Side-chain replacements in a nanobody against a bacterial methyltransferase-domain protein

The target is a bacterial methylated-DNA-[protein]-cysteine S-methyltransferase DNA binding domain-containing protein.

Target sequence: MSGPLYESIYRLVRQVPPGKVVTYGQVARVVGGCSARMVGFAMAALQEGMNVPWQRVINAKGRISPHGFGYGSALQKQLLEEEGIIFRPDGSIDFDVYGWLPAESFYREE

Starting nanobody, numbered sequentially along the chain: QVQLVESGGGVVQPGRSLRLSCAASGFTISEAINGWYRQAPGKQRELVASIDSDLGIINYADSVKGRFTISRDNSKNTMYLQMNSLKPEDTAVYYCATGEFDDETEDLTMHWGQGTQVTVSS

All structures and binding effects described here are computed, and none has been measured.

The first candidate is D52Q/E104Y. Asp52, in CDR2, forms a salt bridge with the target's Arg37, hydrogen-bonds to its Ser35 and rests against its Met38, while Glu104, in CDR3, grazes its Ala60 and Lys61. The candidate ranks level with the start, which remains the running best. The nanobody shifts, Gln52 reaches the target's Tyr6 and Phe41, and Tyr104 stays peripheral. The new contacts may compensate for the lost salt bridge.

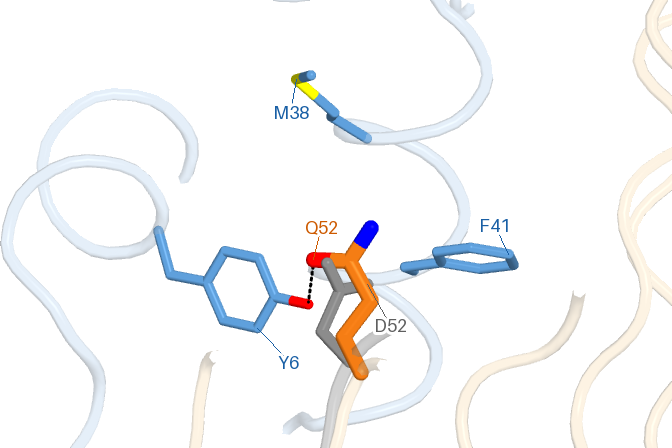
D52Q near the target's Tyr6, Met38 and Phe41, with the old binder laid onto the new pose, the old side chain gray, the new one orange and target residues blue. These views use one predicted model apiece and draw its polar contacts as dashes; the text goes by what most predictions agree on, which may be fewer bonds.

In I57V/E106F, CDR2's Ile57 starts against the target's Met38, and CDR3's Glu106 bonds to the target backbone at Gly25 and touches its Ala60. The ranking is about the same. Val57 keeps its contact, whereas Phe106 only brushes the target's Tyr24 and Asn59, suggesting that the glutamate's hydrogen bond is dispensable.

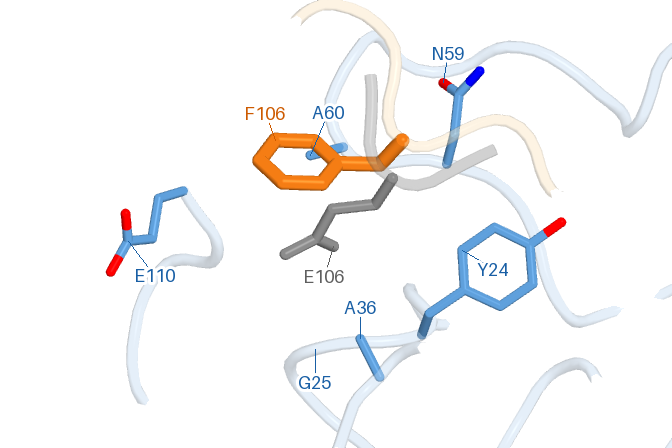
E106F beside the target's Tyr24, Gly25, Asn59 and Ala60.

I33V/E104M shortens CDR1's Ile33, which lies against the target's Arg37, Met38 and Phe41, and replaces the peripheral Glu104. Predicted binding is essentially unchanged. Val33 reaches the same residues and Met104 hardly meets the target, so a smaller branched side chain appears sufficient at position 33.

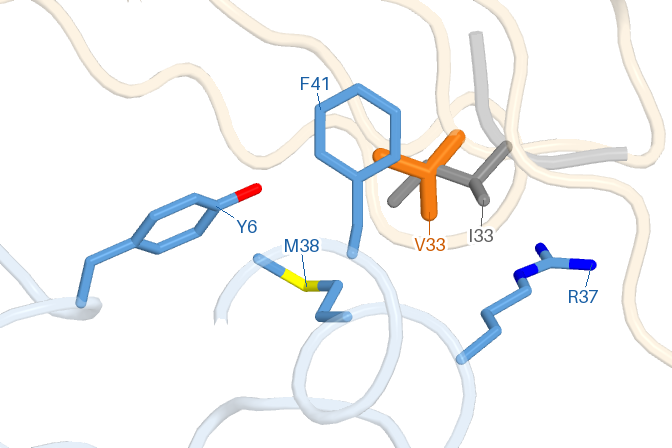
I33V among the target's Arg37, Met38 and Phe41.

F101H/E104R alters CDR3 at Phe101, which contacts the target's Ala36 and Arg37, and again at the lightly engaged Glu104. This candidate ranks alongside the running best. His101 retains only the arginine contact, and Arg104 brings a positive charge near the target's Lys61, perhaps tolerated because both side chains are flexible.

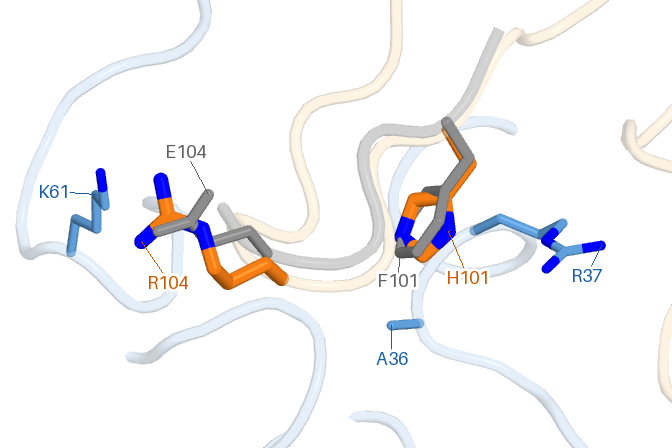
F101H/E104R with the target's Ala36, Arg37 and Lys61.

N59F replaces the binder's Asn59, a CDR2 residue touching the target's Tyr6. It is expected to bind about as well as before. The ring also covers the target's Ser2 and Gly3, but hydrogen bonds to the target backbone at Met1 and Phe41 disappear elsewhere, possibly cancelling any gain.

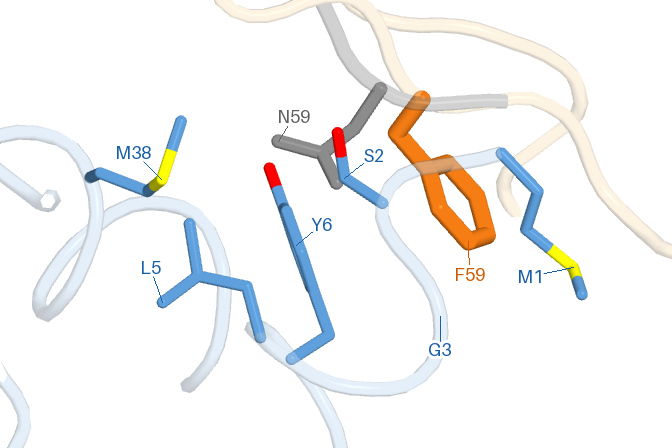
N59F near the target's Ser2, Gly3 and Tyr6.

D52L/D54Y replaces both CDR2 aspartates that form salt bridges with the target's Arg37. The result is expected to be a weaker binder. In a shifted pose, Leu52 meets the target's Phe41 and Tyr54 scarcely reaches its Met38. Losing both acidic partners of the arginine is a plausible cause, although neither replacement is tested alone.

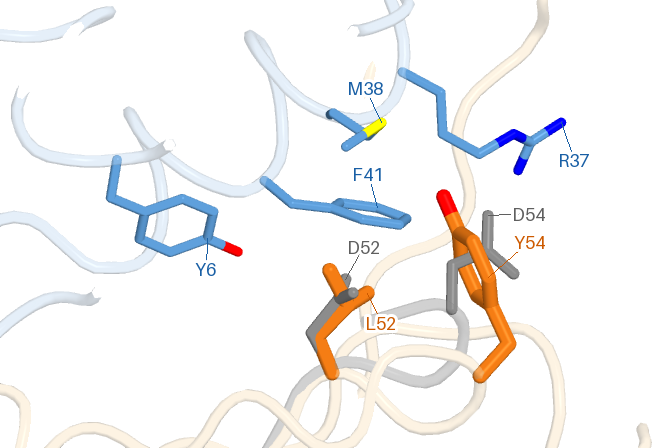
D52L/D54Y near the target's Arg37, Met38 and Phe41, with the old binder laid onto the new pose.

I33P puts proline where Ile33 meets the target's Arg37, Met38 and Phe41. It ranks lower. Pro33 loses the methionine contact, and the binder's framework Tyr37 lets go of the target's Phe41. Proline's short reach and constrained backbone may unsettle this hydrophobic patch.

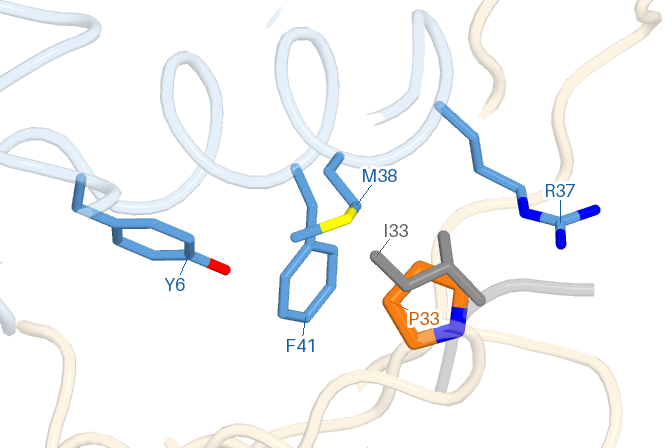
I33P with the target's Arg37, Met38 and Phe41.

I33E/T109Y changes the same isoleucine along with CDR3's Thr109, which touches the target's His67. A weaker binder is expected. Tyr109 adds contact with the target's Pro66, while Glu33 loses touch with its Arg37 and forms no salt bridge. A charge against the target's nonpolar Met38 and Phe41 may be the cost, though the tyrosine could contribute.

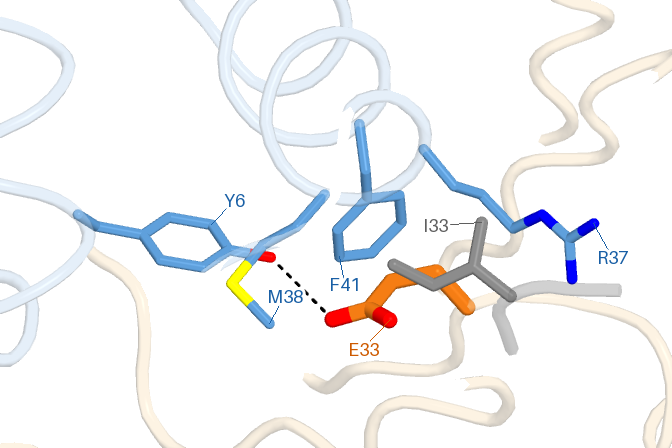
I33E beside the target's Arg37, Met38 and Phe41.

I57T introduces a hydroxyl where Ile57 rests on the target's Met38. The rank hardly moves. Thr57 preserves that contact, as valine does, so the position seems tolerant of smaller branched residues.

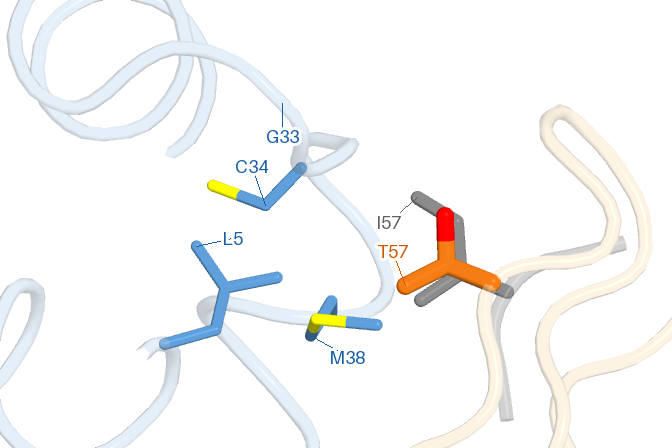
I57T near the target's Gly33, Cys34 and Met38.

L55P replaces CDR2's Leu55, which lies on the target's Cys34 and Ser35. It ranks higher and becomes the running best. Pro55 has no persistent target contact, and the binder's Asp54 loses its salt bridge to the target's Arg37. The contacts do not explain the gain; proline may favor a useful loop shape.

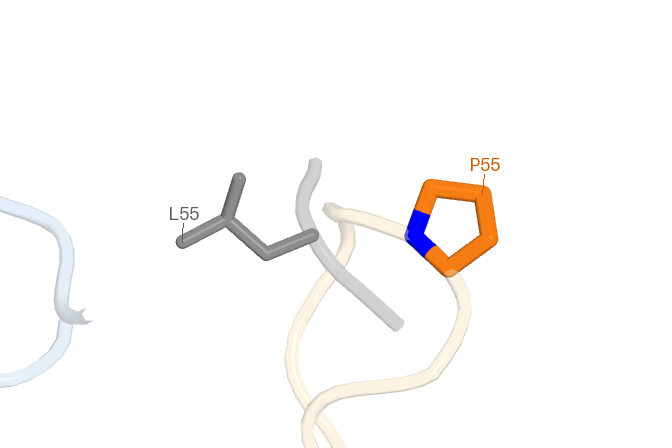
L55P, with the old binder laid onto the new pose and no target residue close enough to be drawn.

With Pro55 carried forward, the next candidate is A32V/D107N. CDR1's Ala32 grazes the target's Arg37, and CDR3's Asp107 hydrogen-bonds to the target's Asn59 and touches its Pro66. The pair ranks lower. Val32 makes no lasting contact and Asn107 keeps the aspartate's partners, leaving the cause unclear.

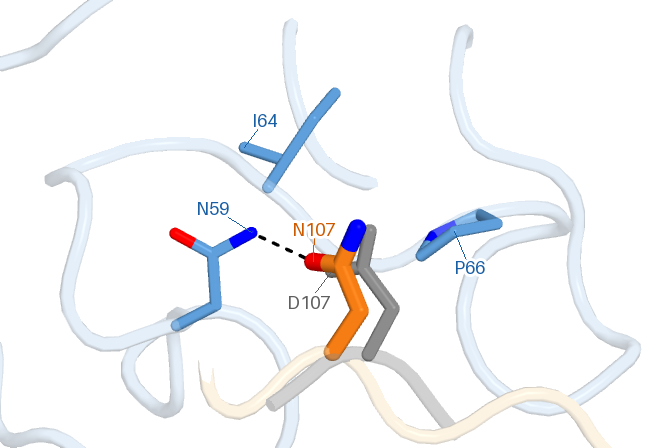
D107N with the target's Asn59, Ile64 and Pro66.

E31R/L108F changes CDR1's Glu31, which has no stable target contact, and CDR3's Leu108, which touches the target's Arg37 and Gly40. It is expected to be a stronger binder, and both replacements are kept. Phe108 settles among the target's Tyr24, Gly40, Phe41 and Phe69. Arg31 only skims the target's Arg37, which gains a salt bridge from the binder's Asp103. A ring filling an aromatic pocket is the likelier explanation, but this pair cannot separate the effects.

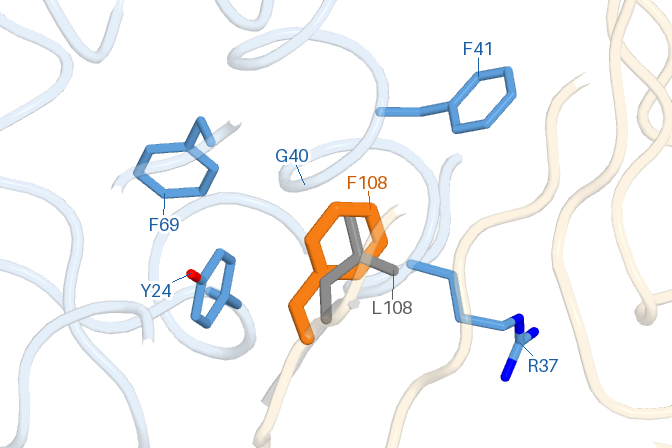
L108F among the target's Tyr24, Gly40, Phe41 and Phe69.

I57T/F101M revisits Ile57, still on the target's Met38, and Phe101, now against its Tyr24, Ala36 and Arg37. The candidate ranks higher, and both replacements join the running best. Met101 keeps the same neighbors, Thr57 merely brushes the target's Leu5 and Gly33, and the binder's Asp54 and Glu106 gain hydrogen bonds. Since I57T alone is neutral in the starting design, flexible methionine may fit better, although threonine could act differently in this background.

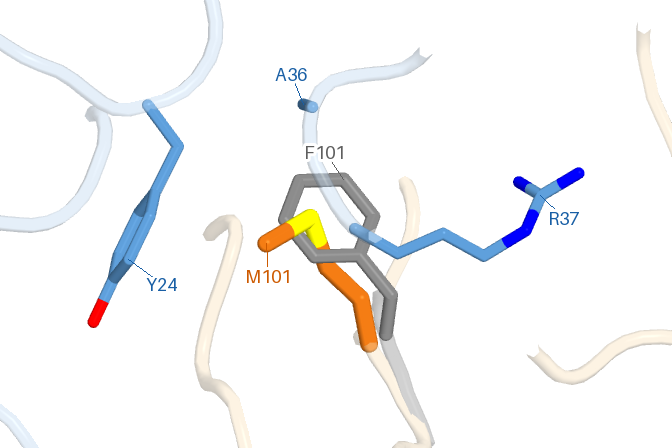
F101M against the target's Tyr24, Ala36 and Arg37.

A32E/S50V replaces Ala32, at the edge of the target's Arg37, and CDR2's Ser50, which hydrogen-bonds to the target's Tyr6 and touches its Phe41. The candidate ranks about the same and is not kept. Glu32 forms a salt bridge to the arginine as the binder's Asp52 loses its own, and Val50 trades the hydrogen bond for contact with the target's Met38. These exchanges may balance out.

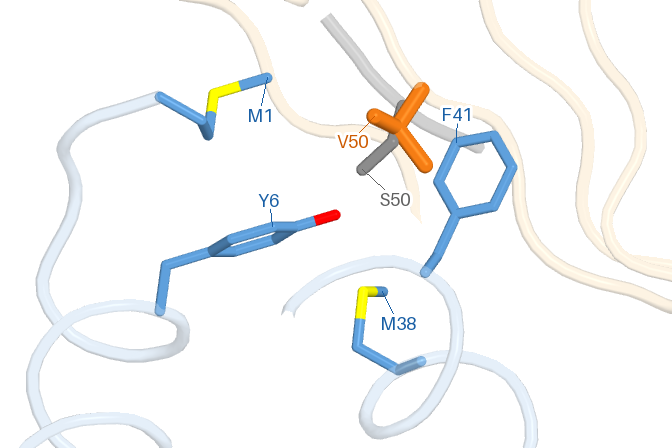
S50V near the target's Tyr6, Met38 and Phe41.

D107L/F108L changes Asp107, bonded to the target's Asn59, and Phe108 in the aromatic pocket. The expected result is a weaker binder. Leu107 touches the target's Pro66 but cannot make the side-chain hydrogen bond, and Leu108 no longer reaches the target's Arg37 or Phe41. Either loss could matter.

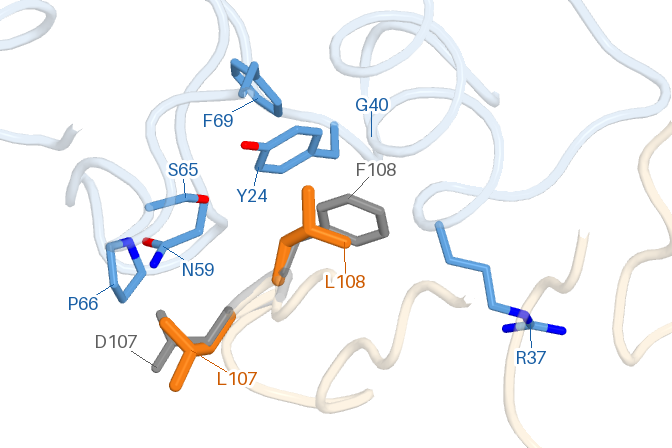
D107L/F108L with the target's Tyr24, Gly40, Asn59, Pro66 and Phe69.

M101F/E104D alters Met101, on the target's Tyr24, Ala36 and Arg37, and Glu104, just touching its Ala60 and Lys61. It ranks lower. The contacts are unchanged and offer no explanation. Because other replacements at 104 appear tolerated, the result hints at a preference for methionine at 101 without isolating it.

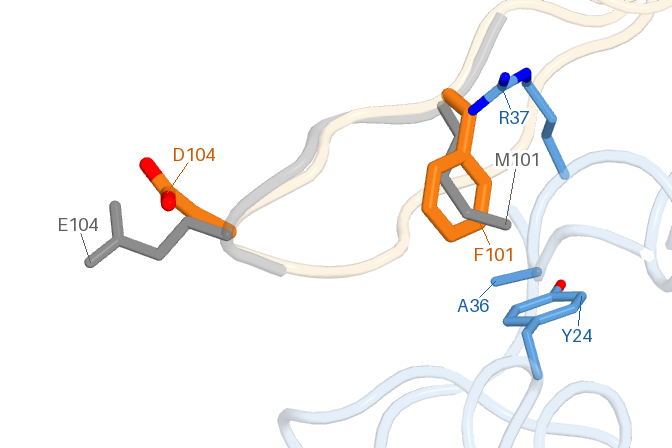
M101F/E104D with the target's Tyr24, Ala36 and Arg37.

F108N replaces only the ring lying among the target's Tyr24, Arg37, Gly40, Phe41 and Phe69. This candidate is expected to be a weaker binder. Asn108 hydrogen-bonds to the target's Ser65 but keeps only Phe69 of those neighbors. The polar bond apparently cannot repay the lost packing, which directly supports the value of Phe108.

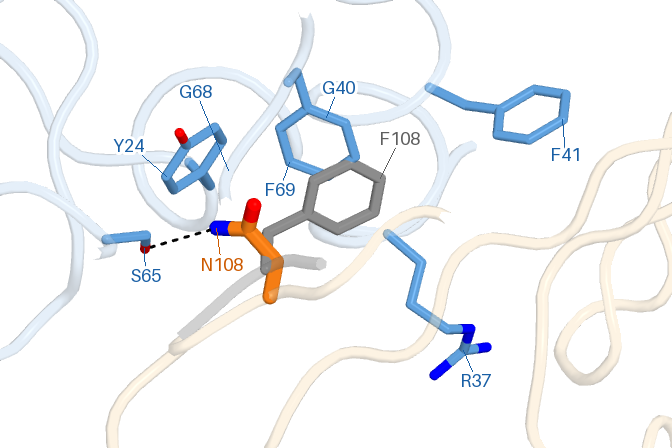
F108N among the target's Tyr24, Phe41, Ser65 and Phe69.

T105S/F108M changes that ring together with CDR3's Thr105, which bonds backbone to backbone with the target's Ala60 and touches its Lys61. It ranks below the running best. Ser105 preserves these interactions, while Met108 reaches the pocket except for the target's Tyr24. Less complete filling is the likely cause, though serine may contribute.

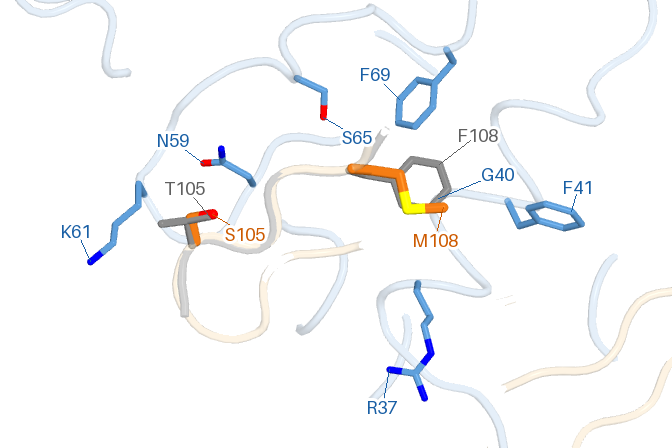
T105S/F108M with the target's Arg37, Gly40, Phe41, Lys61 and Phe69.

N59Y/E106W replaces the binder's Asn59, against the target's Tyr6, and Glu106, now hydrogen-bonded to the target backbone at Tyr24, Gly25 and Ala60. Its rank is about equal, so the running best stands. Tyr59 extends to the target's Ser2 and Gly3, and Trp106 lies on its Ala60 and Lys61. The added surface may offset the hydrogen bonds lost from the binder's Glu106 and Thr105.

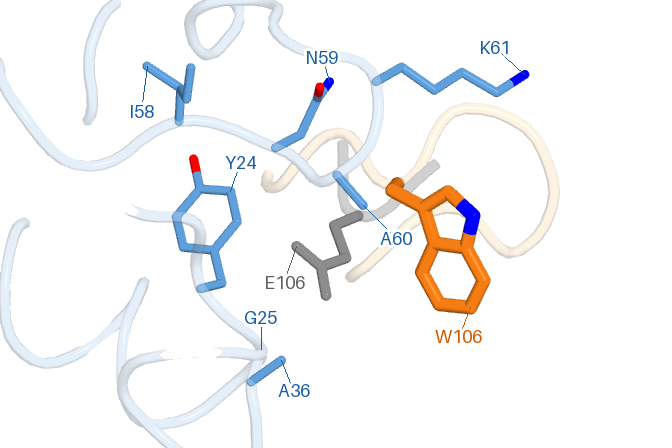
E106W near the target's Tyr24, Gly25, Ala60 and Lys61.

The best design overall carries E31R/L55P/I57T/F101M/L108F. It ranks far higher than the start, and its interface is predicted with confidence.

Final sequence: QVQLVESGGGVVQPGRSLRLSCAASGFTISRAINGWYRQAPGKQRELVASIDSDPGTINYADSVKGRFTISRDNSKNTMYLQMNSLKPEDTAVYYCATGEMDDETEDFTMHWGQGTQVTVSS

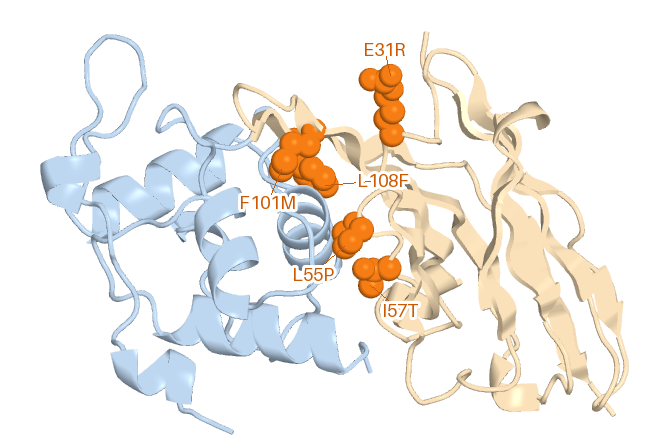
The final complex, with the target pale blue, the binder pale orange and side chains that differ from the start as orange spheres.

The predictions favor a binder that covers the target's Phe41 with nonpolar side chains and surrounds its Arg37 with polar partners. The binder's Ile33, Tyr37, Leu47 and Met110 provide that cover, while Asp52, Ser53 and the backbone of Asp54 engage the arginine. The clearest preference is for phenylalanine at binder position 108, among the target's aromatic rings. Proline is favored at 55, perhaps for loop shape, and in the final model it rests on the target's Cys34 and Ser35. Methionine is probably preferred at 101, whereas Arg31 and Thr57 have no demonstrated benefit of their own.

The predictions also favor keeping a branched hydrophobic residue at binder position 33 and, less certainly, aspartate at 107. They argue against proline at 33 and asparagine at 108 and, from paired replacements, against glutamate at 33, aliphatic side chains at 108 and removing the aspartates at 52 and 54 together. Candidates with aromatic rings at 59, 104 or 106 bring no predicted gain, so added bulk seems useful mainly where the target offers a pocket to receive it.